How do you grip a surface where greasy side chains sit among charged ones? Covering methionine and leucine is rewarding, but covering a nearby glutamate strips away its water, and that cost has to be repaid. This is the problem posed by our target, a lipocalin-like domain-containing protein from Cytophagales.

Here is the target: MKRTFNTPLHYLASLLLLLSMFTYACGSKEGKVEGVNMLYGTESKMWKTRREEDASGDKVKQSSEQKQEELRFFANGQYVMTSPTESVNGKYTFDQAAKKITLTPDNGNTANTFDVVTLTDDRLTLRSPSGAELQLEAE

And here is our starting nanobody: EVQLVESGGGLVQAGGSLRLFCAASGFTVSRFSLAWLRQAPGKRREWVALINVLGSTYYADSVKDRFTISRDNAKNTVSLQMNSLKPEDTAIYFCARLMMLIDYLWGQGTQVTVSS

Folding the sequences together gives this model.
Amino acid sequence: MKRTFNTPLHYLASLLLLLSMFTYACGSKEGKVEGVNMLYGTESKMWKTRREEDASGDKVKQSSEQKQEELRFFANGQYVMTSPTESVNGKYTFDQAAKKITLTPDNGNTANTFDVVTLTDDRLTLRSPSGAELQLEAE
Amino acid sequence: EVQLVESGGGLVQAGGSLRLFCAASGFTVSRFSLAWLRQAPGKRREWVALINVLGSTYYADSVKDRFTISRDNAKNTVSLQMNSLKPEDTAIYFCARLMMLIDYLWGQGTQVTVSS
Repeated sequence: MKRTFNTPLHYLASLLLLLSMFTYACGSKEGKVEGVNMLYGTESKMWKTRREEDASGDKVKQSSEQKQEELRFFANGQYVMTSPTESVNGKYTFDQAAKKITLTPDNGNTANTFDVVTLTDDRLTLRSPSGAELQLEAE
Repeated sequence: EVQLVESGGGLVQAGGSLRLFCAASGFTVSRFSLAWLRQAPGKRREWVALINVLGSTYYADSVKDRFTISRDNAKNTVSLQMNSLKPEDTAIYFCARLMMLIDYLWGQGTQVTVSS
């Protein structure tokens, strides 16, 4: 059966048509995802939150302390997060093909994996598993 | 000394409810985003629920409408109410502190076992 064949998905015969391409404009938001060197520039690059959105796409307000938080990626695979009161070090890996970045703080064993929705020389958008987006800009 | 300590785990039958608690010391829960994560046997740790500094809440699809995260600033705790539990909810549950949606501090975890 079919999950497979036939169906209704009248638009699936459109698989040939797979003209899901036809529906691209309906649902897809396309961000460029350039190479991993855009994360760190020459040696490191600092990113600040331009905007956070919840899973519905609505803006999430930032506290004054959150507006001072920074995320720096280094060419050597390290990252640092800072706020006015603390600094957190960790390591990251970037899967270019899957468009995923995984961040692992040095003080723990939990990896945070985000979808990379946009990565250019001055824009980085990460989507968490919750569907929330963190839209960062380079300094 | 900054710590998160989870409690409230246990054995519960499918369809039942359980409430987990996370007690924070060394910092004020109202000033941070906090989350619950879980790790089932043989699986990677996964995100479950989050409450941000301003009180907005977010949930993984698998627990949405069944779990509720809340914060009690007076007691300096975060809790997770888990209703309609299923065997696939069996896991060690961890409370975590986040910055920029990235968790970097966790407790020791509390085991939740849901029997069929």

Nothing here is measured at the bench: the structures and the effects on binding are all computed. Each trial is compared with the best design so far, which we'll call the parent. Numbering runs sequentially along each chain, without an antibody scheme.

## Trial 1: Position 99

We check Met99Glu in silico, and it looks like a large downgrade. In the parent, this CDR3 methionine lies against the target's Glu69, Met81, Thr82 and Glu86. The variant has no reliable pose, plausibly because a carboxylate would be repelled by those two glutamates.

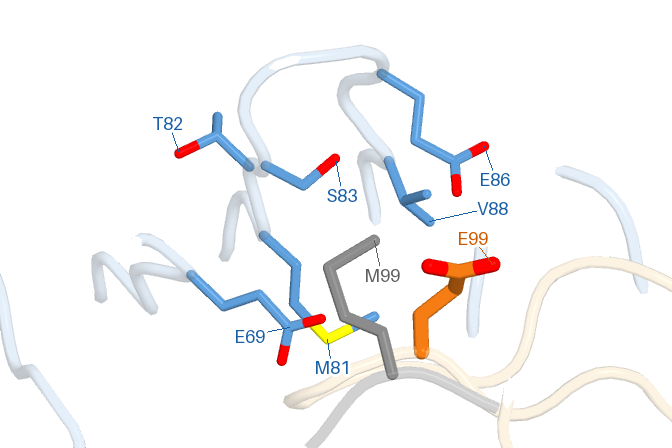
Met99Glu laid onto the parent's pose near target Glu69, Met81 and Glu86, with the old side chain gray, the new one orange and the target's residues blue. Throughout, dashed lines are the polar contacts of just the one model drawn; a bond that most other predictions lack is treated as absent in the text.

## Trial 2: A charge change in each CDR

The predicted consequence of Ser33Asp+Tyr58Asp+Asp103Lys is greatly weakened binding. In the parent, Ser33 grazes target Gln66, Tyr58 rests on target Asp54, and Asp103 hydrogen-bonds to target Asn112 through both backbone and side chain. The variant cannot be placed with confidence, and we can't divide the blame among three substitutions.

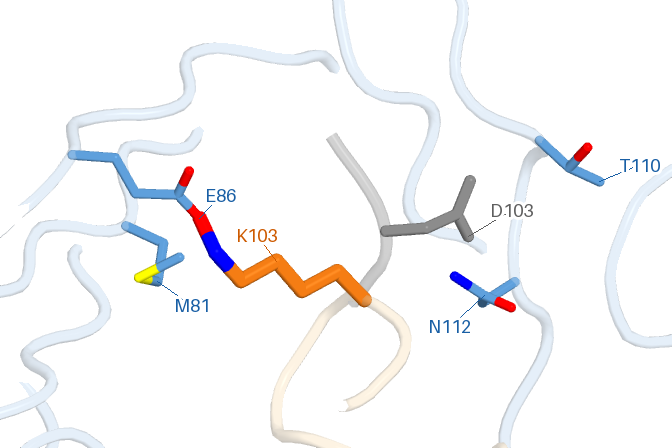
Asp103Lys, with target Met81, Glu86, Thr110 and Asn112.

## Trial 3: Position 31

Here's the takeaway for Arg31Thr: predicted binding holds steady. The CDR1 arginine forms a salt bridge with target Glu65. Threonine still touches that glutamate and makes a backbone hydrogen bond to target Ser63, while binder Leu54 picks up target Val60. The salt bridge seems replaceable, but we keep the parent.

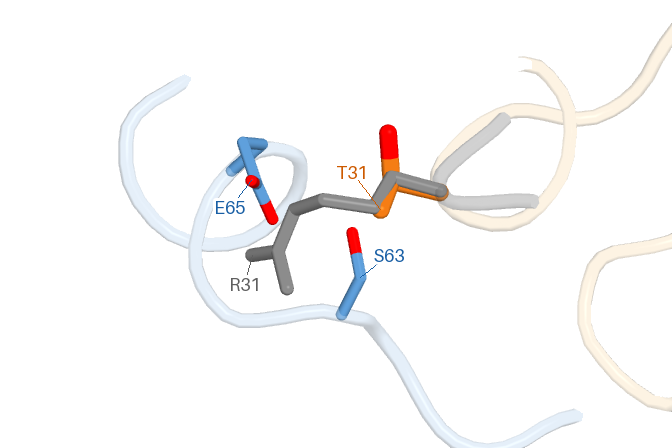
Arg31Thr near target Ser63 and Glu65, with the parent laid onto the new pose.

## Trial 4: Positions 32, 101 and 104

In silico, Phe32Gln+Leu101Glu+Tyr104Arg looks like a major step down. The parent's Phe32 and Leu101 make only glancing contacts, but its Tyr104 covers target Met81, Glu86, Val88 and Pro105 and hydrogen-bonds to that glutamate. With no trustworthy pose for the variant, the contacts can't tell us which substitution matters.

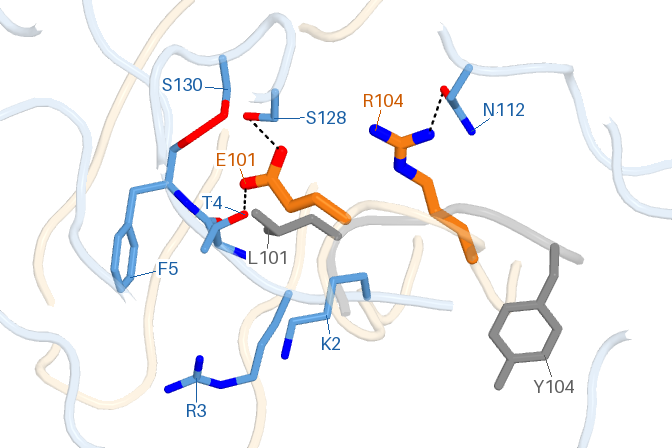
Leu101Glu+Tyr104Arg, with target residues including Phe5, Asn112, Ser128 and Ser130.

## Trial 5: Positions 31, 33 and 104

The consequence of Arg31Gly+Ser33Arg+Tyr104Phe is much weaker modelled binding. No convincing pose emerges. Glycine cannot bridge to target Glu65, arginine adds bulk where serine brushes target Gln66, and phenylalanine lacks a hydroxyl for target Glu86. Any of these could contribute.

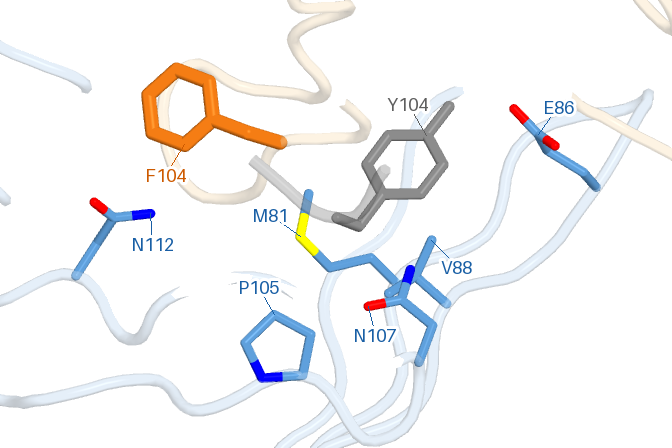
Tyr104Phe, with target Met81, Glu86, Val88 and Pro105.

## Trial 6: Position 53

For Val53Ala, the takeaway is that expected binding stays about level. This CDR2 valine leans on target Gln66, which alanine hardly reaches. That contact appears to be worth little, and the parent stays.

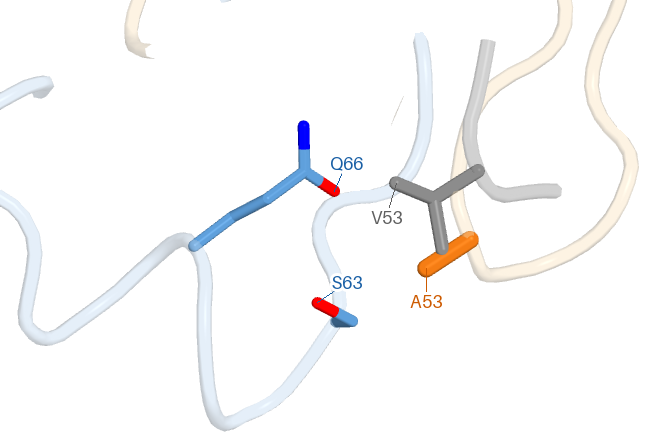
Val53Ala beside target Ser63 and Gln66.

## Trial 7: Positions 31, 53 and 104

Checked computationally, Arg31Asp+Val53Gln+Tyr104His looks like a downgrade. Binder position 31 trades its salt bridge with target Glu65 for contacts with target Ser63, and binder Gln53 adds a hydrogen bond to target Gln66. Of the tyrosine's many partners on the target, histidine keeps only Val88. Losing bonds to both target Glu65 and Glu86 may outweigh the gains, though no substitution is isolated.

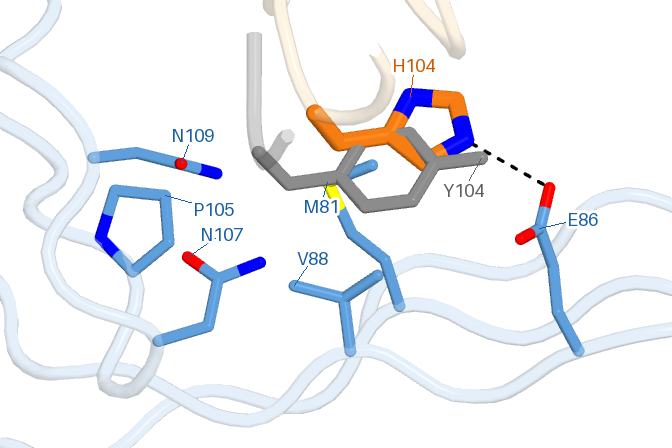
Tyr104His, with target Met81, Glu86, Val88 and Pro105.

## Trial 8: Position 100

The computed consequence of Met100Ser is sharply weakened binding. This CDR3 methionine nestles among target Glu69, Glu70, Leu71 and Leu134. With serine there is no dependable pose, presumably because a short polar group cannot replace the packing against those leucines.

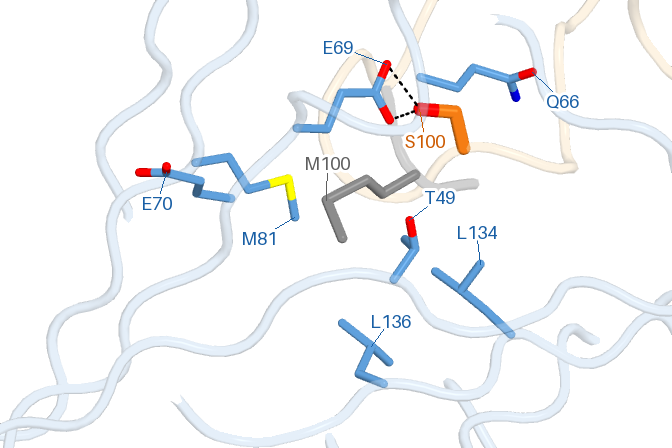
Met100Ser, with target Glu69, Glu70, Met81 and Leu134.

## Trial 9: Position 52

Here's the takeaway for Asn52Asp: predicted binding deteriorates badly. Either CDR2 side chain only skims the target around Val60. Yet the pose shifts, and binder Met99, Tyr104 and Trp106 lose contacts with target Thr82, Asn107 and Gly108, respectively. Added negative charge may be unwelcome at this acid-rich site, but the local contacts don't explain so large an effect.

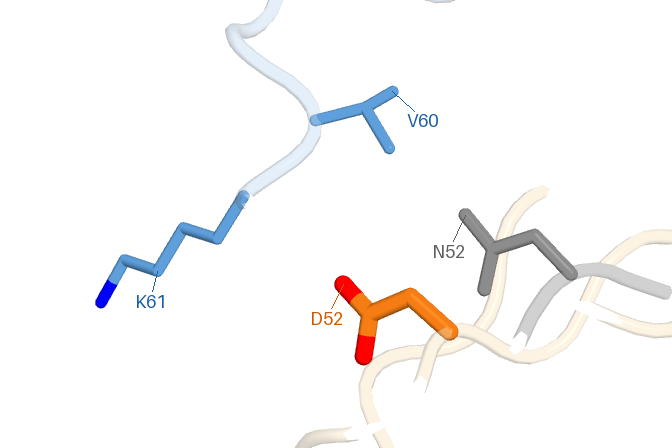
Asn52Asp beside target Val60 and Lys61.

## Trial 10: Position 101

We check Leu101Gln in silico, and it looks like an upgrade. Leucine sits loosely near target Glu52, Phe114 and Leu134, among others. Glutamine hydrogen-bonds to the glutamate and settles against the other two, suggesting that a neutral amide suits this mixed patch. Elsewhere, binder Arg31 gains hydrogen bonds to target Ser63 and Ser64, while binder Arg45 loses one to target Thr110. This variant becomes the parent.

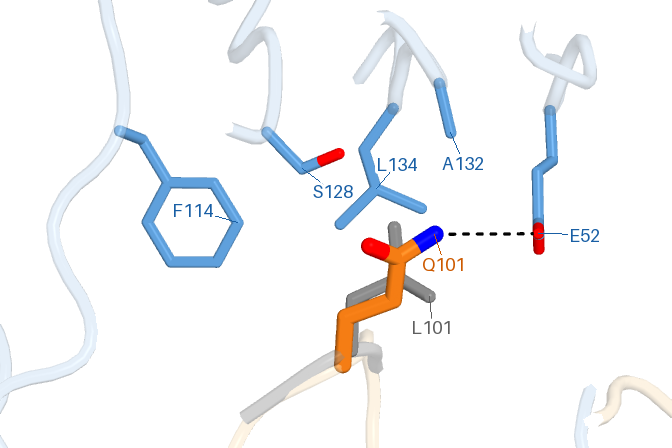
Leu101Gln, with target Glu52, Phe114 and Leu134.

## Trial 11: Position 102

The consequence of Ile102Val is stronger predicted binding. The CDR3 isoleucine contacts target Met81, Leu103 and Phe114. Valine, one carbon smaller, keeps these and adds target Asn112, so it may fit the hydrophobic patch more comfortably. We carry it forward alongside Gln101.

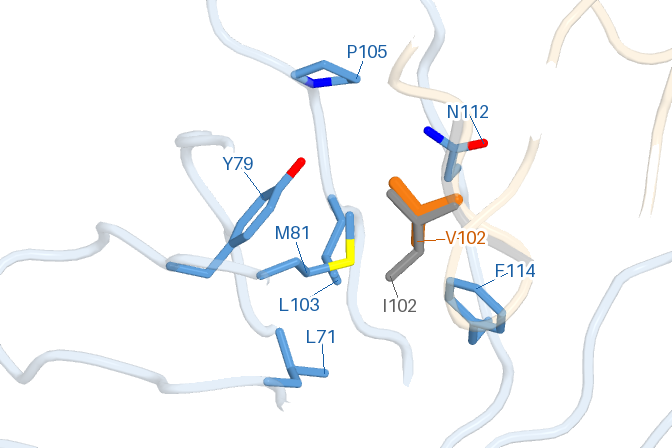
Ile102Val, with target Met81, Leu103, Asn112 and Phe114.

## Trial 12: Positions 53, 58 and 99

The takeaway for Val53Tyr+Tyr58Phe+Met99Val is that modelled binding deteriorates steeply. Binder Tyr53 reaches much more of the target than valine does, hydrogen-bonding to the backbone of its Lys61 and Ser63. Binder position 58 moves from target Ser130 to target Asp54 and Ala55, and binder Val99 retains target Glu69 and Met81. Contacts elsewhere come and go, and they offer no clear explanation for the drop.

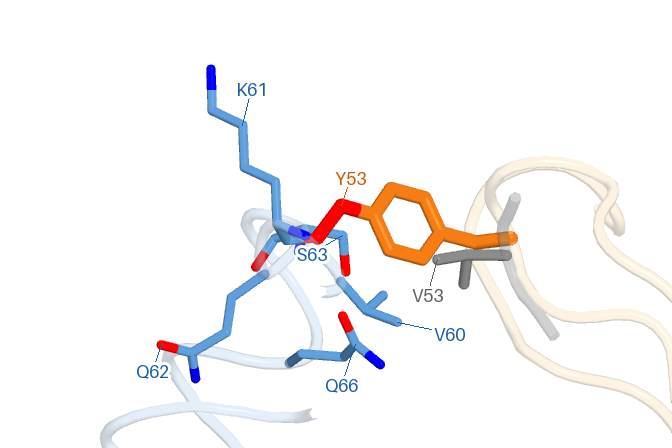
Val53Tyr, with target Lys61, Gln62, Ser63 and Gln66.

## Trial 13: Positions 56, 58 and 104

In silico, Ser56Arg+Tyr58Asn+Tyr104Arg looks like a step up. In CDR2, Ser56 has no steady partner, whereas arginine forms a salt bridge with target Asp54 and a hydrogen bond to the backbone of target Lys59. Where Tyr58 rests on target Ser130, asparagine bonds to that residue's backbone and touches target Ala55. In CDR3, Arg104 keeps target Val88 and turns the contact with target Glu86 into a salt bridge.

Complementing the target's acids is a plausible reason, but the credit belongs to the set, and all three enter the parent. Notice that Tyr104Arg also appears in trial 4, with different companions, a different parent and the opposite outcome.

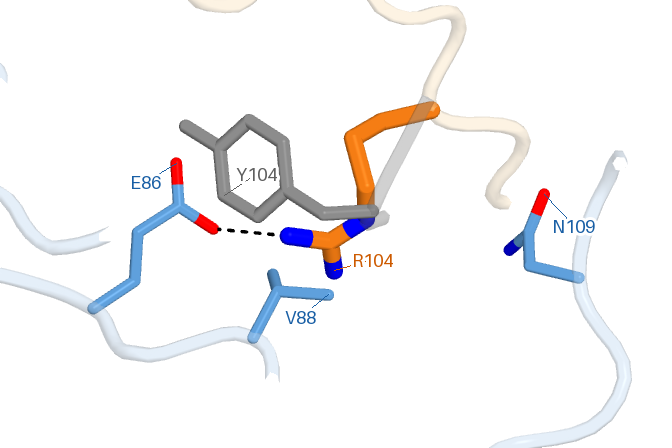
Tyr104Arg, with target Glu86, Val88 and Asn109.

## Trial 14: Position 100 again

The expected consequence of Met100Arg is far weaker binding. The parent's methionine now has broad contacts that include target Leu71, Met81, Leu134 and Leu136. Arginine gains hydrogen bonds and a salt bridge with target Glu69, but of that hydrophobic group it keeps only Leu134. Taken with the serine result, this suggests that the position needs nonpolar bulk.

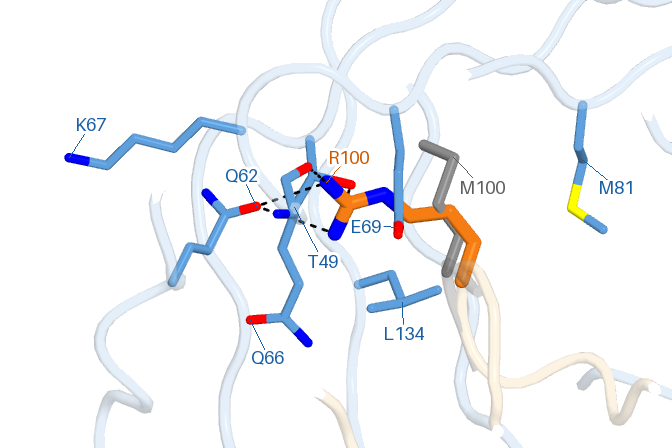
Met100Arg, with target Thr49, Gln62, Glu69, Met81 and Leu134.

## Trial 15: Position 97

Here's the takeaway for Arg97Tyr: computed binding holds steady. This CDR3 position exchanges its salt bridge with target Glu86 for a hydrogen bond, and binder Gln101 regains a bond to target Glu52 that the current parent lacks. A neutral donor seems sufficient here, and the parent is unchanged.

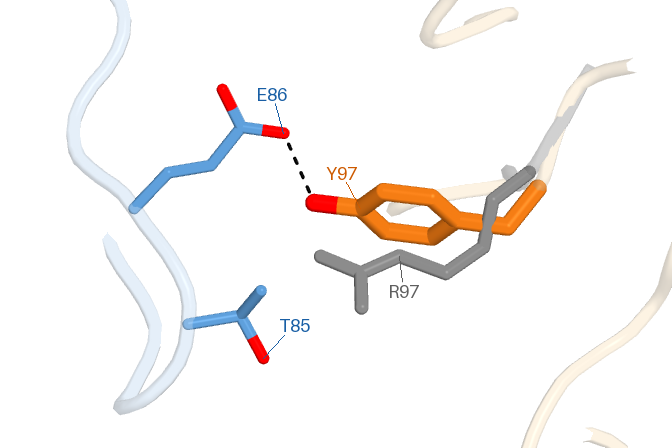
Arg97Tyr beside target Thr85 and Glu86.

## What this target wants

The best design overall comes from trial 13. It carries Ser56Arg+Tyr58Asn+Leu101Gln+Ile102Val+Tyr104Arg and is predicted to bind far better than the start, with a confidently modelled interface.

Here is its sequence: EVQLVESGGGLVQAGGSLRLFCAASGFTVSRFSLAWLRQAPGKRREWVALINVLGRTNYADSVKDRFTISRDNAKNTVSLQMNSLKPEDTAIYFCARLMMQVDRLWGQGTQVTVSS

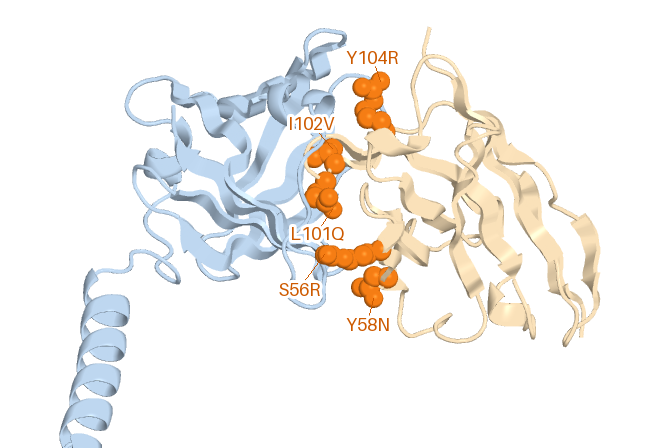
The whole final complex, with the target pale blue, the binder pale orange and the side chains that differ from the start as orange spheres.

The predictions favor a hydrophobic centre in CDR3: Met99 against target Met81, Met100 among the target's leucines, and a compact Val102 on target Met81 and Phe114. Beside these they prefer glutamine to leucine at binder position 101, although its hydrogen bond to target Glu52 comes and goes.

Around that centre, they favor partners for the target's acids. Binder Arg56 meets target Asp54 and binder Arg104 meets target Glu86, as a package with binder Asn58. Binder position 97 reaches the same glutamate with either arginine or tyrosine, while positions 31 and 53 tolerate threonine and alanine, respectively.

They disfavor an acid at binder position 52 or 99, and serine or arginine at position 100. In these models, a new salt bridge is no replacement for the hydrophobic packing at the centre.